Tuning a nanobody against an Hpt domain-containing protein

The target is an Hpt domain-containing protein from Desulfobacterales: MDLKILADKLGLDLEDIKELLELYIETTTADLIELKGAIDAKDASLAHAKAHSIKGGSGNLGLDKMYELAKEIDDLARVNALDGLDNIAQVMQETFNSLVEEFEQSN

The starting nanobody, numbered sequentially like the target, was: QVQLVESGGGLVQPGGSLRLSCAASRSLSEFFITGWYRQAPGKERESVASHRLSGSIYYADSVKGRFTISRDNAKNTVYLQMNSLKPEDTAVYYCTTIEFSDFGVSWGQGTQVTVSS

Predicted structure:
């Protein structure tokens, strides 16, 4: 991830972008844990709520891959279609881990 | 979405003071960053001062000791007290917020500050 591209898109300087990404990472770490728990428990309402939160934050930050994965889970959980969500959630977790690694190396 | 209305700009002589206000349409507790950016003619927009998530306050080096950010939670208003103003402080000043709920960034319309003799 190129922090300068994100800063330019949002009109923010690099220090504010770093603060924003730190909050996104902290919040999304917690949301992913709860999403996995909701999927394992077959709790569609909670899975929808957590996927929706990740989708919104990812979309506003222009994190396209995270957004698309979260949108897919959100759409399916909203209609109680939970089969196969664990596979999508695993890909999202791996995508997120790569994003965290990239952010930490550029700081 | 949040509406942000800046006021308090104007024309002032070097060494003068101005106080900017930014009235938000929602509670300031909904934002993890509230602050001020400015853009001078022909320059990139830059952060001036902000309340950060940590509870700390950030100031750009160029304004430290001269500018003070504050807030009134009851009025949903953020202030920027600008003292010892210099010609290089001439810019449009923008109020900025970043929401907790979805990380949305909002900007006010800006208020002009002109420091000239």
């Amino acid at each position: 991830m190129d922090l300068k591209i994100l800063a330019d898109k949002l009109g923010l300087d690099l220090e504010d972008i770093k603060e924003l990404l730190e909050l996104y990472i902290e919040t999304t770490t917690a949301d992913l844990i709860e999403l996995k728990g909701a999927i394992d428990a077959k709790d569609a309402s909670l899975a929808h709520a957590k996927a929706h939160s990740i989708k919104g934050g990812s979309g506003n930050l222009g994190l396209d891959k995270m957004y698309e994965l979260a949108k897919e889970i959100d759409d399916l959980a909203r209609v109680n279609a939970l089969d196969g969500l664990d596979n999508i959630a695993q890909v999202m977790q791996e995508t997120f881990n790569s994003l965290v690694e990239e952010f930490e190396q550029s700081n | 979405q949040v509406q942000l209305v800046e006021s308090g700009g104007g024309l002032v002589q070097p060494g003068g003071s101005l106080r900017l206000s930014c009235a938000a349409s929602r509670s300031l507790s909904e934002f993890f960053i509230t602050g001020w950016y400015r853009q001078a003619p022909g320059k990139e927009r830059e952060s001036v001062a902000s309340h950060r998530l940590s509870g700390s306050i950030y100031y750009a080096d160029s304004v430290k000791g001269r500018f003070t950010i504050s807030r009134d939670n009851a009025k949903n208003t953020v202030y920027l007290q600008m003292n010892s103003l210099k010609p290089e402080d001439t810019a449009v000043y923008y109020c900025t917020t970043i929401e907790f709920s979805d990380f949305g960034v909002s900007w006010g319309q800006g208020t002009q500050v002109t420091v000239s003799s």

All structures and outcomes here were computed rather than measured, and real binding may differ.

Step 1 made R52W+S56R+Y58R in the binder's CDR2. R52 formed salt bridges with target D16 and E19, while S56 and Y58 had no steady contact. Predicted binding was about unchanged, so the starting design remained the running best. W52 lay against target E19, and R56 and R58 paired with target E19 and D16, respectively. The new salt bridges may simply have replaced the old.

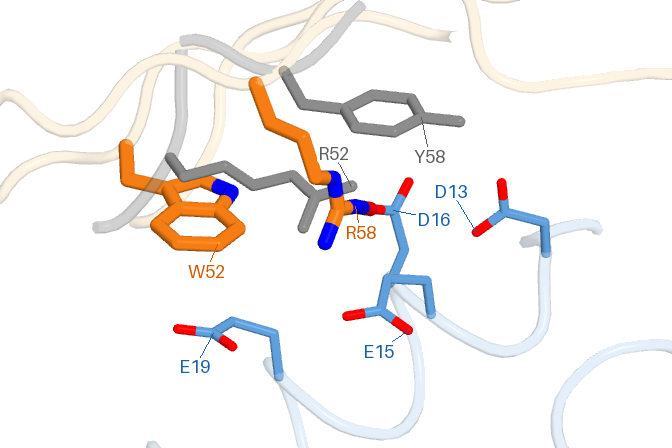
R52W and Y58R near target D13, E15, D16 and E19, with old side chains gray, new ones orange and target residues blue. Dashes in these pictures mark polar contacts in a single prediction; some don't hold up in repeat predictions, and the text doesn't count them.

Step 2 tried F32S in CDR1, where the phenylalanine rested on target L20 and L23. The variant performed similarly in silico and was not kept. Serine only grazed those leucines, but binder I98 now reached L20, perhaps compensating.

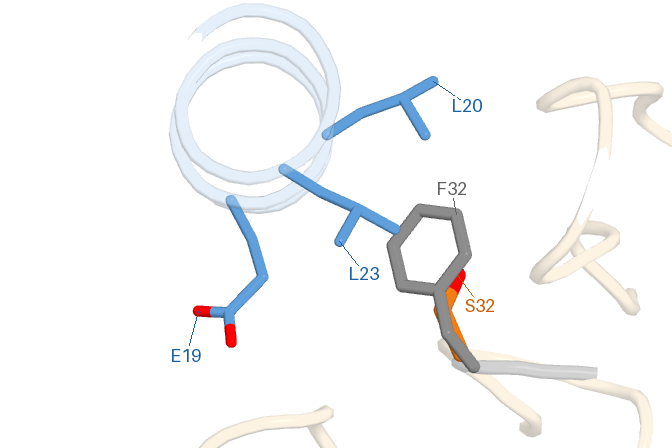
F32S near target E19, L20 and L23.

Step 3 combined I33L+S56R. I33, in CDR1, only brushed target D16 and E19, and S56 had no steady partner. This was a better predicted binder and became the running best. L33 stayed marginal, R56 formed a salt bridge with target E19, and binder I98 settled against target L12 and L20. Adding a positive charge beside an acidic helix, with R52 still present, plausibly helped, although the leucine may have contributed.

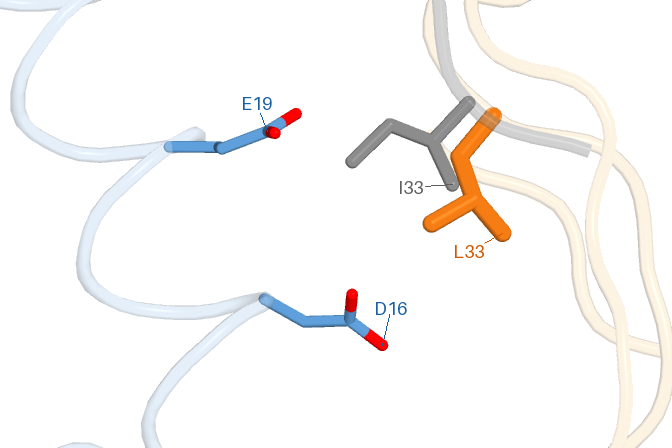
I33L near target D16 and E19.

Step 4 made R52K+F103E. R52 paired with target D16 and E19, and F103, in CDR3, nestled among target L20, L23, Y24, T27, G57 and L61. The variant was predicted to bind far worse and was discarded. The model could not place it reliably on the target. Burying a carboxylate in a largely nonpolar site is costly, making F103E the likelier cause, though it was not tested alone.

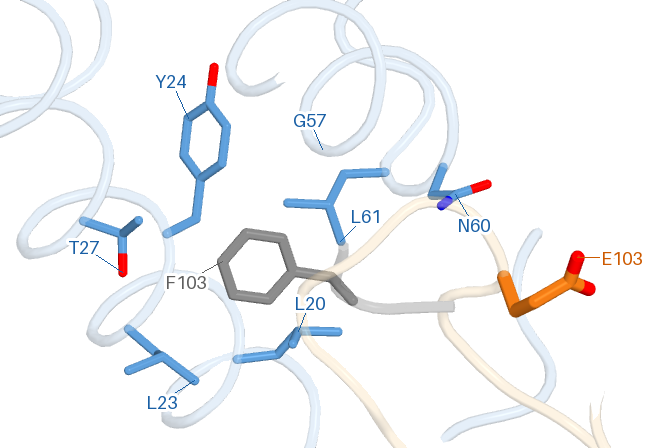
F103E, overlaid on the earlier design's pose, with target L20, L23, Y24, T27, G57, N60 and L61.

Step 5 introduced D102E+G104S in CDR3. The backbone of D102 hydrogen-bonded to target N60, which G104 barely reached. The pair was computed to be neutral and was left behind. Both contacts persisted, although binder R56 lost its salt bridge to target E19. A bond made by the backbone can survive a side-chain swap, which may explain the tolerance.

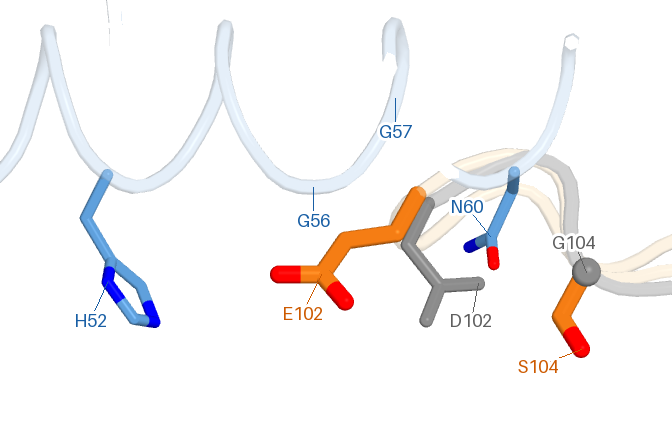
D102E and G104S near target H52, G56, G57 and N60.

Step 6 tested R52H+F103E+G104L, changing the arginine paired with target D16 and E19, the phenylalanine in the nonpolar site and the glycine near target N60. It underperformed severely in silico and was dropped. No dependable binding pose emerged. Sharing F103E with step 4 strengthened the suspicion against that mutation, but both variants also lost R52.

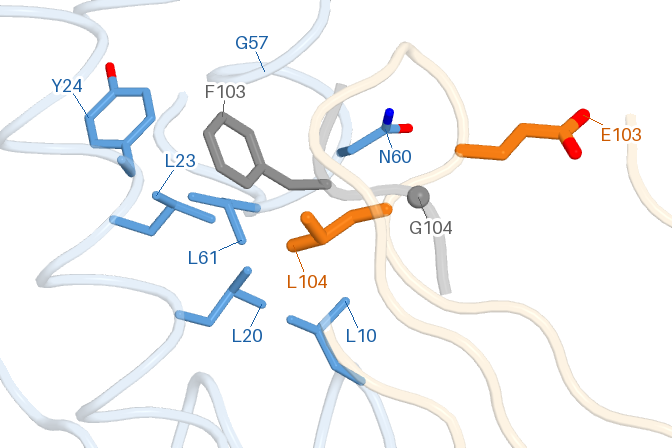
F103E and G104L, overlaid on the earlier design's pose, with target L10, L20, L23, Y24, G57, N60 and L61.

Step 7 made L33N+Y58W. L33 just brushed target D16, and Y58 had no lasting contact. The result was a much poorer predicted binder and was not retained. Its position on the target was uncertain, and the old contacts do not explain the loss. One possibility is that the nonpolar residue at 33 supported the binder's own loops.

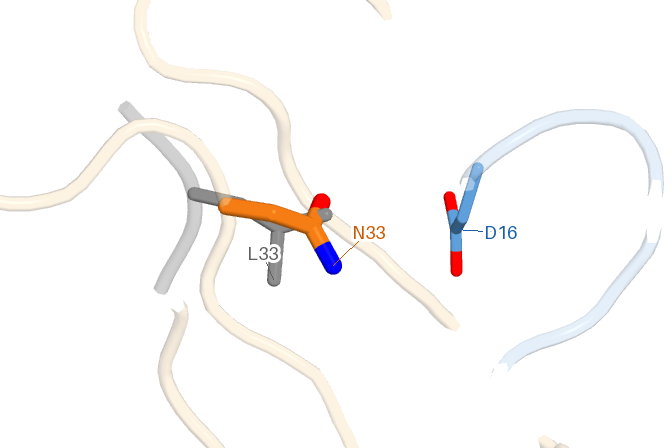
L33N near target D16.

Step 8 applied Y58R alone, again replacing the tyrosine that lacked a steady partner. The modelled interaction got stronger, and this became the running best. R58 formed salt bridges with target D13 and D16. The gain belonged to this mutation, probably because a long, positive side chain could reach carboxylates that tyrosine had left unengaged.

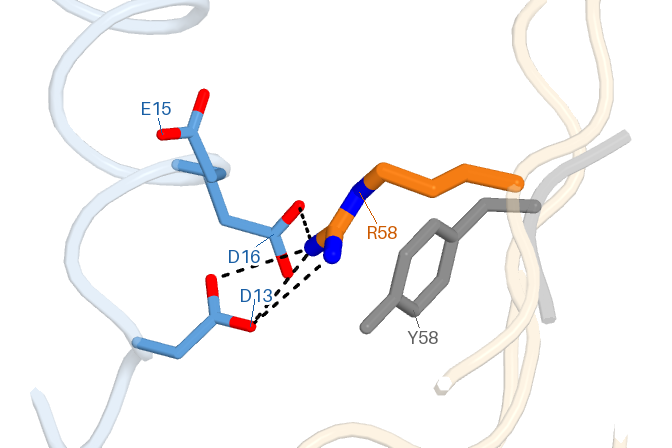
Y58R near target D13, E15 and D16.

Step 9 combined F32I with the CDR3 mutations F100Y+S101T. F32 lay against target E19 and L23, F100 touched L23 too, and S101 had no steady contact. The set was computed to be unfavorable and was rejected. I32 kept only L23, while Y100 and T101 made no stable contact. Thinner coverage of this helix may have mattered, but other variants tolerated losing either ring's contact, so the cause was unclear.

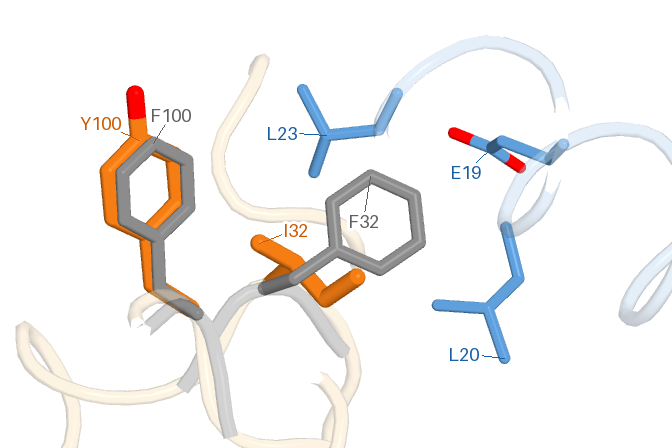
F32I and F100Y near target E19, L20 and L23.

Step 10 tried I98E in CDR3, where isoleucine packed against target L12 and L20. Predicted binding became far worse, and I98 stayed. The model found no convincing arrangement for the complex. Glutamate would put a charge against leucines and near target D16, probably both a poor fit and a source of repulsion.

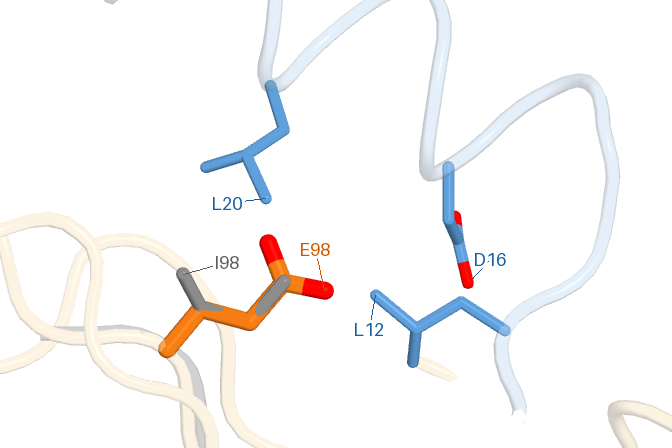
I98E near target L12, D16 and L20.

Step 11 made R58Y+I98L+F100Y. R58 paired with target D13 and D16, I98 touched target L12 and L20, and F100 touched target L23. The variant underperformed the running best in silico and was set aside. Y58 lost the salt bridges, L98 kept only L12, and Y100 still met L23. Undoing step 8 probably accounted for some of the loss, though the other mutations could have added to it.

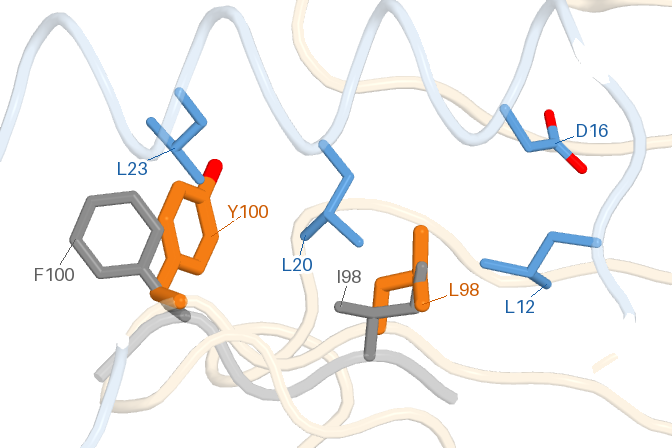
I98L and F100Y near target L12, D16, L20 and L23.

Step 12 introduced R58K+D102T, changing the partner of target D13 and D16 and the residue whose backbone bonded to target N60. The modelled interaction was about as strong as before, so the running best stood. K58 paired with target D13 and E15, and T102 kept the backbone bond. This suggested that positive charge mattered more at 58 than exact shape.

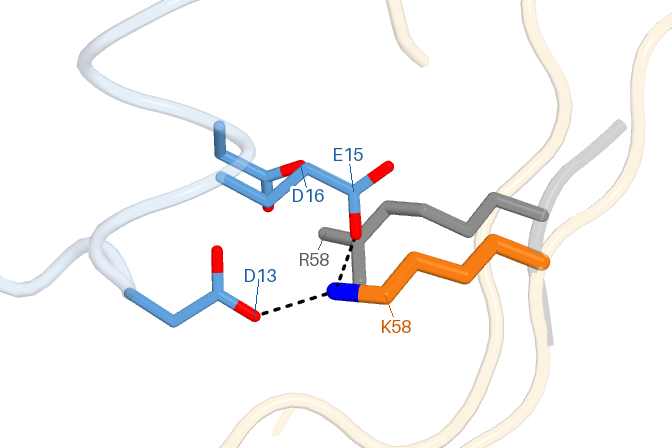
R58K near target D13, E15 and D16.

Step 13 combined R52W+F100K+G104E. R52 paired with target D16 and E19, F100 rested on target L23, and G104 skimmed target N60. The variant outperformed the running best by a wide margin in silico and replaced it. W52 spread across target D16, E19 and L23, E104 packed against target N60, and binder D102 gained contact with target G56. K100 had no steady partner. Tryptophan may have supplied broad packing while R56 and R58 handled the charges. However, R52W had accompanied those arginines in step 1 without a gain, so no single mutation could take the credit.

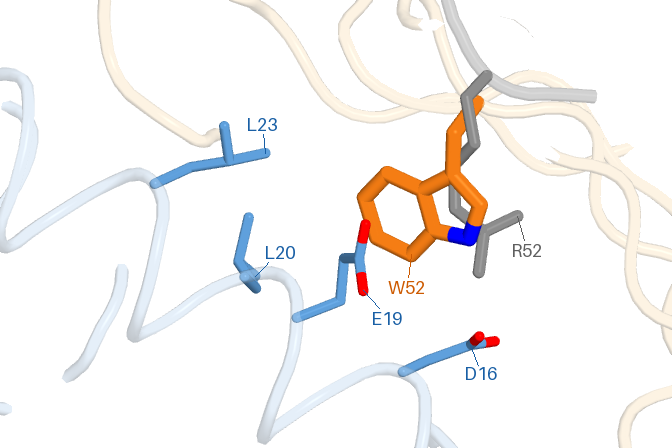
R52W near target D16, E19, L20 and L23.

Step 14 made T96N+V105T in CDR3. T96 grazed target L12, and V105 packed against it. The variant was predicted to bind worse and was not adopted. Both new residues barely reached L12, and binder W107 lost contact with target G11. More polar side chains probably suited this leucine-bearing loop less well.

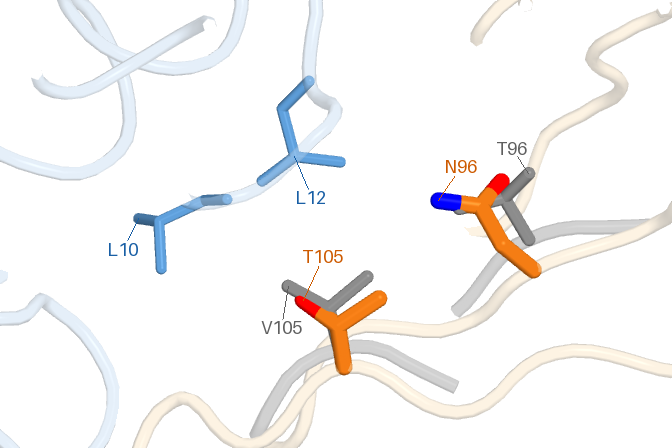
V105T and T96N near target L10 and L12.

Step 15 tested L53V at a CDR2 position with no steady target contact. It made little difference in silico and was not carried forward. V53 only brushed target L23, consistent with a peripheral role.

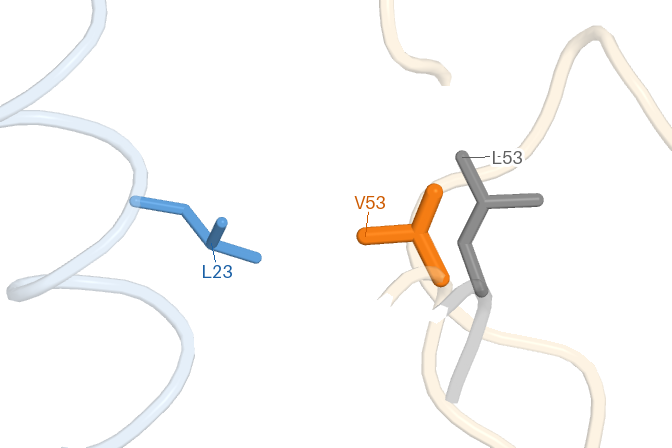
L53V near target L23.

Step 16 tried I98M, replacing the isoleucine that now packed against target L20. This was computed to be strongly unfavorable and was discarded. M98 still touched L20, so the contacts did not explain the drop. Together with the other substitutions here, it hinted that isoleucine's compact, beta-branched shape mattered as well as its nonpolar character.

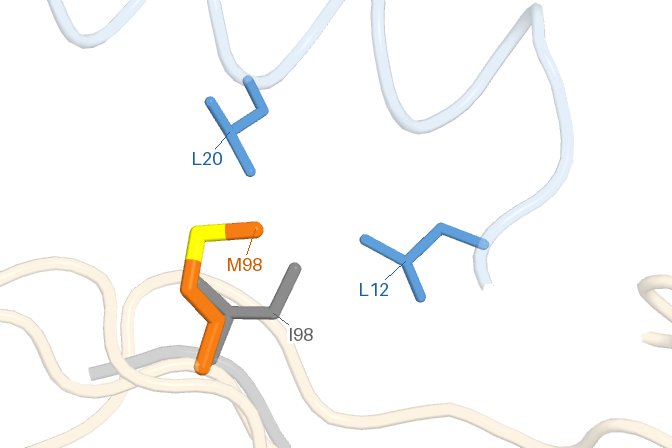
I98M near target L12 and L20.

The best design overall came from step 13 and carried I33L+R52W+S56R+Y58R+F100K+G104E. It was predicted to bind far better than the starting nanobody, with a confidently modelled interface.

Its sequence was: QVQLVESGGGLVQPGGSLRLSCAASRSLSEFFLTGWYRQAPGKERESVASHWLSGRIRYADSVKGRFTISRDNAKNTVYLQMNSLKPEDTAVYYCTTIEKSDFEVSWGQGTQVTVSS

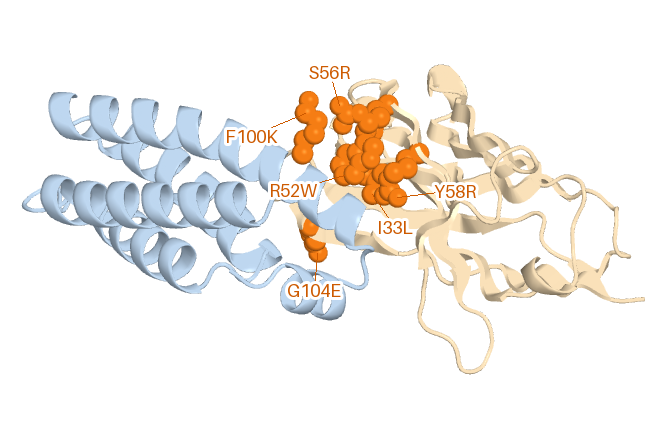
The final complex, with the target pale blue, the binder pale orange and side chains that differ from the start shown as orange spheres.

The predictions favor a binder that covers this target's leucines with nonpolar side chains and meets the neighboring acids with positive ones. For the nonpolar surface, they favor isoleucine at binder 98 against target L20, phenylalanine at 103 among target L20, L23, Y24, G57 and L61, and V105 with framework W107 against target L12. For the acidic patch, they favor arginine at binder 56 facing target E19 and arginine or lysine at 58 near target D13, E15 and D16. The best model also used binder Y37 and S50 to hydrogen-bond to target D16, and the backbone at binder 102, whose side chain was forgiving, to bond to target N60. Tryptophan at binder 52 was favored as a set with K100 and E104.

The clearest things to avoid, by these predictions, are glutamate or methionine at binder 98 and giving up the positive charge at 58. Combinations containing F103E, F100Y, L33N+Y58W or T96N+V105T also fared poorly, although their individual mutations were never isolated.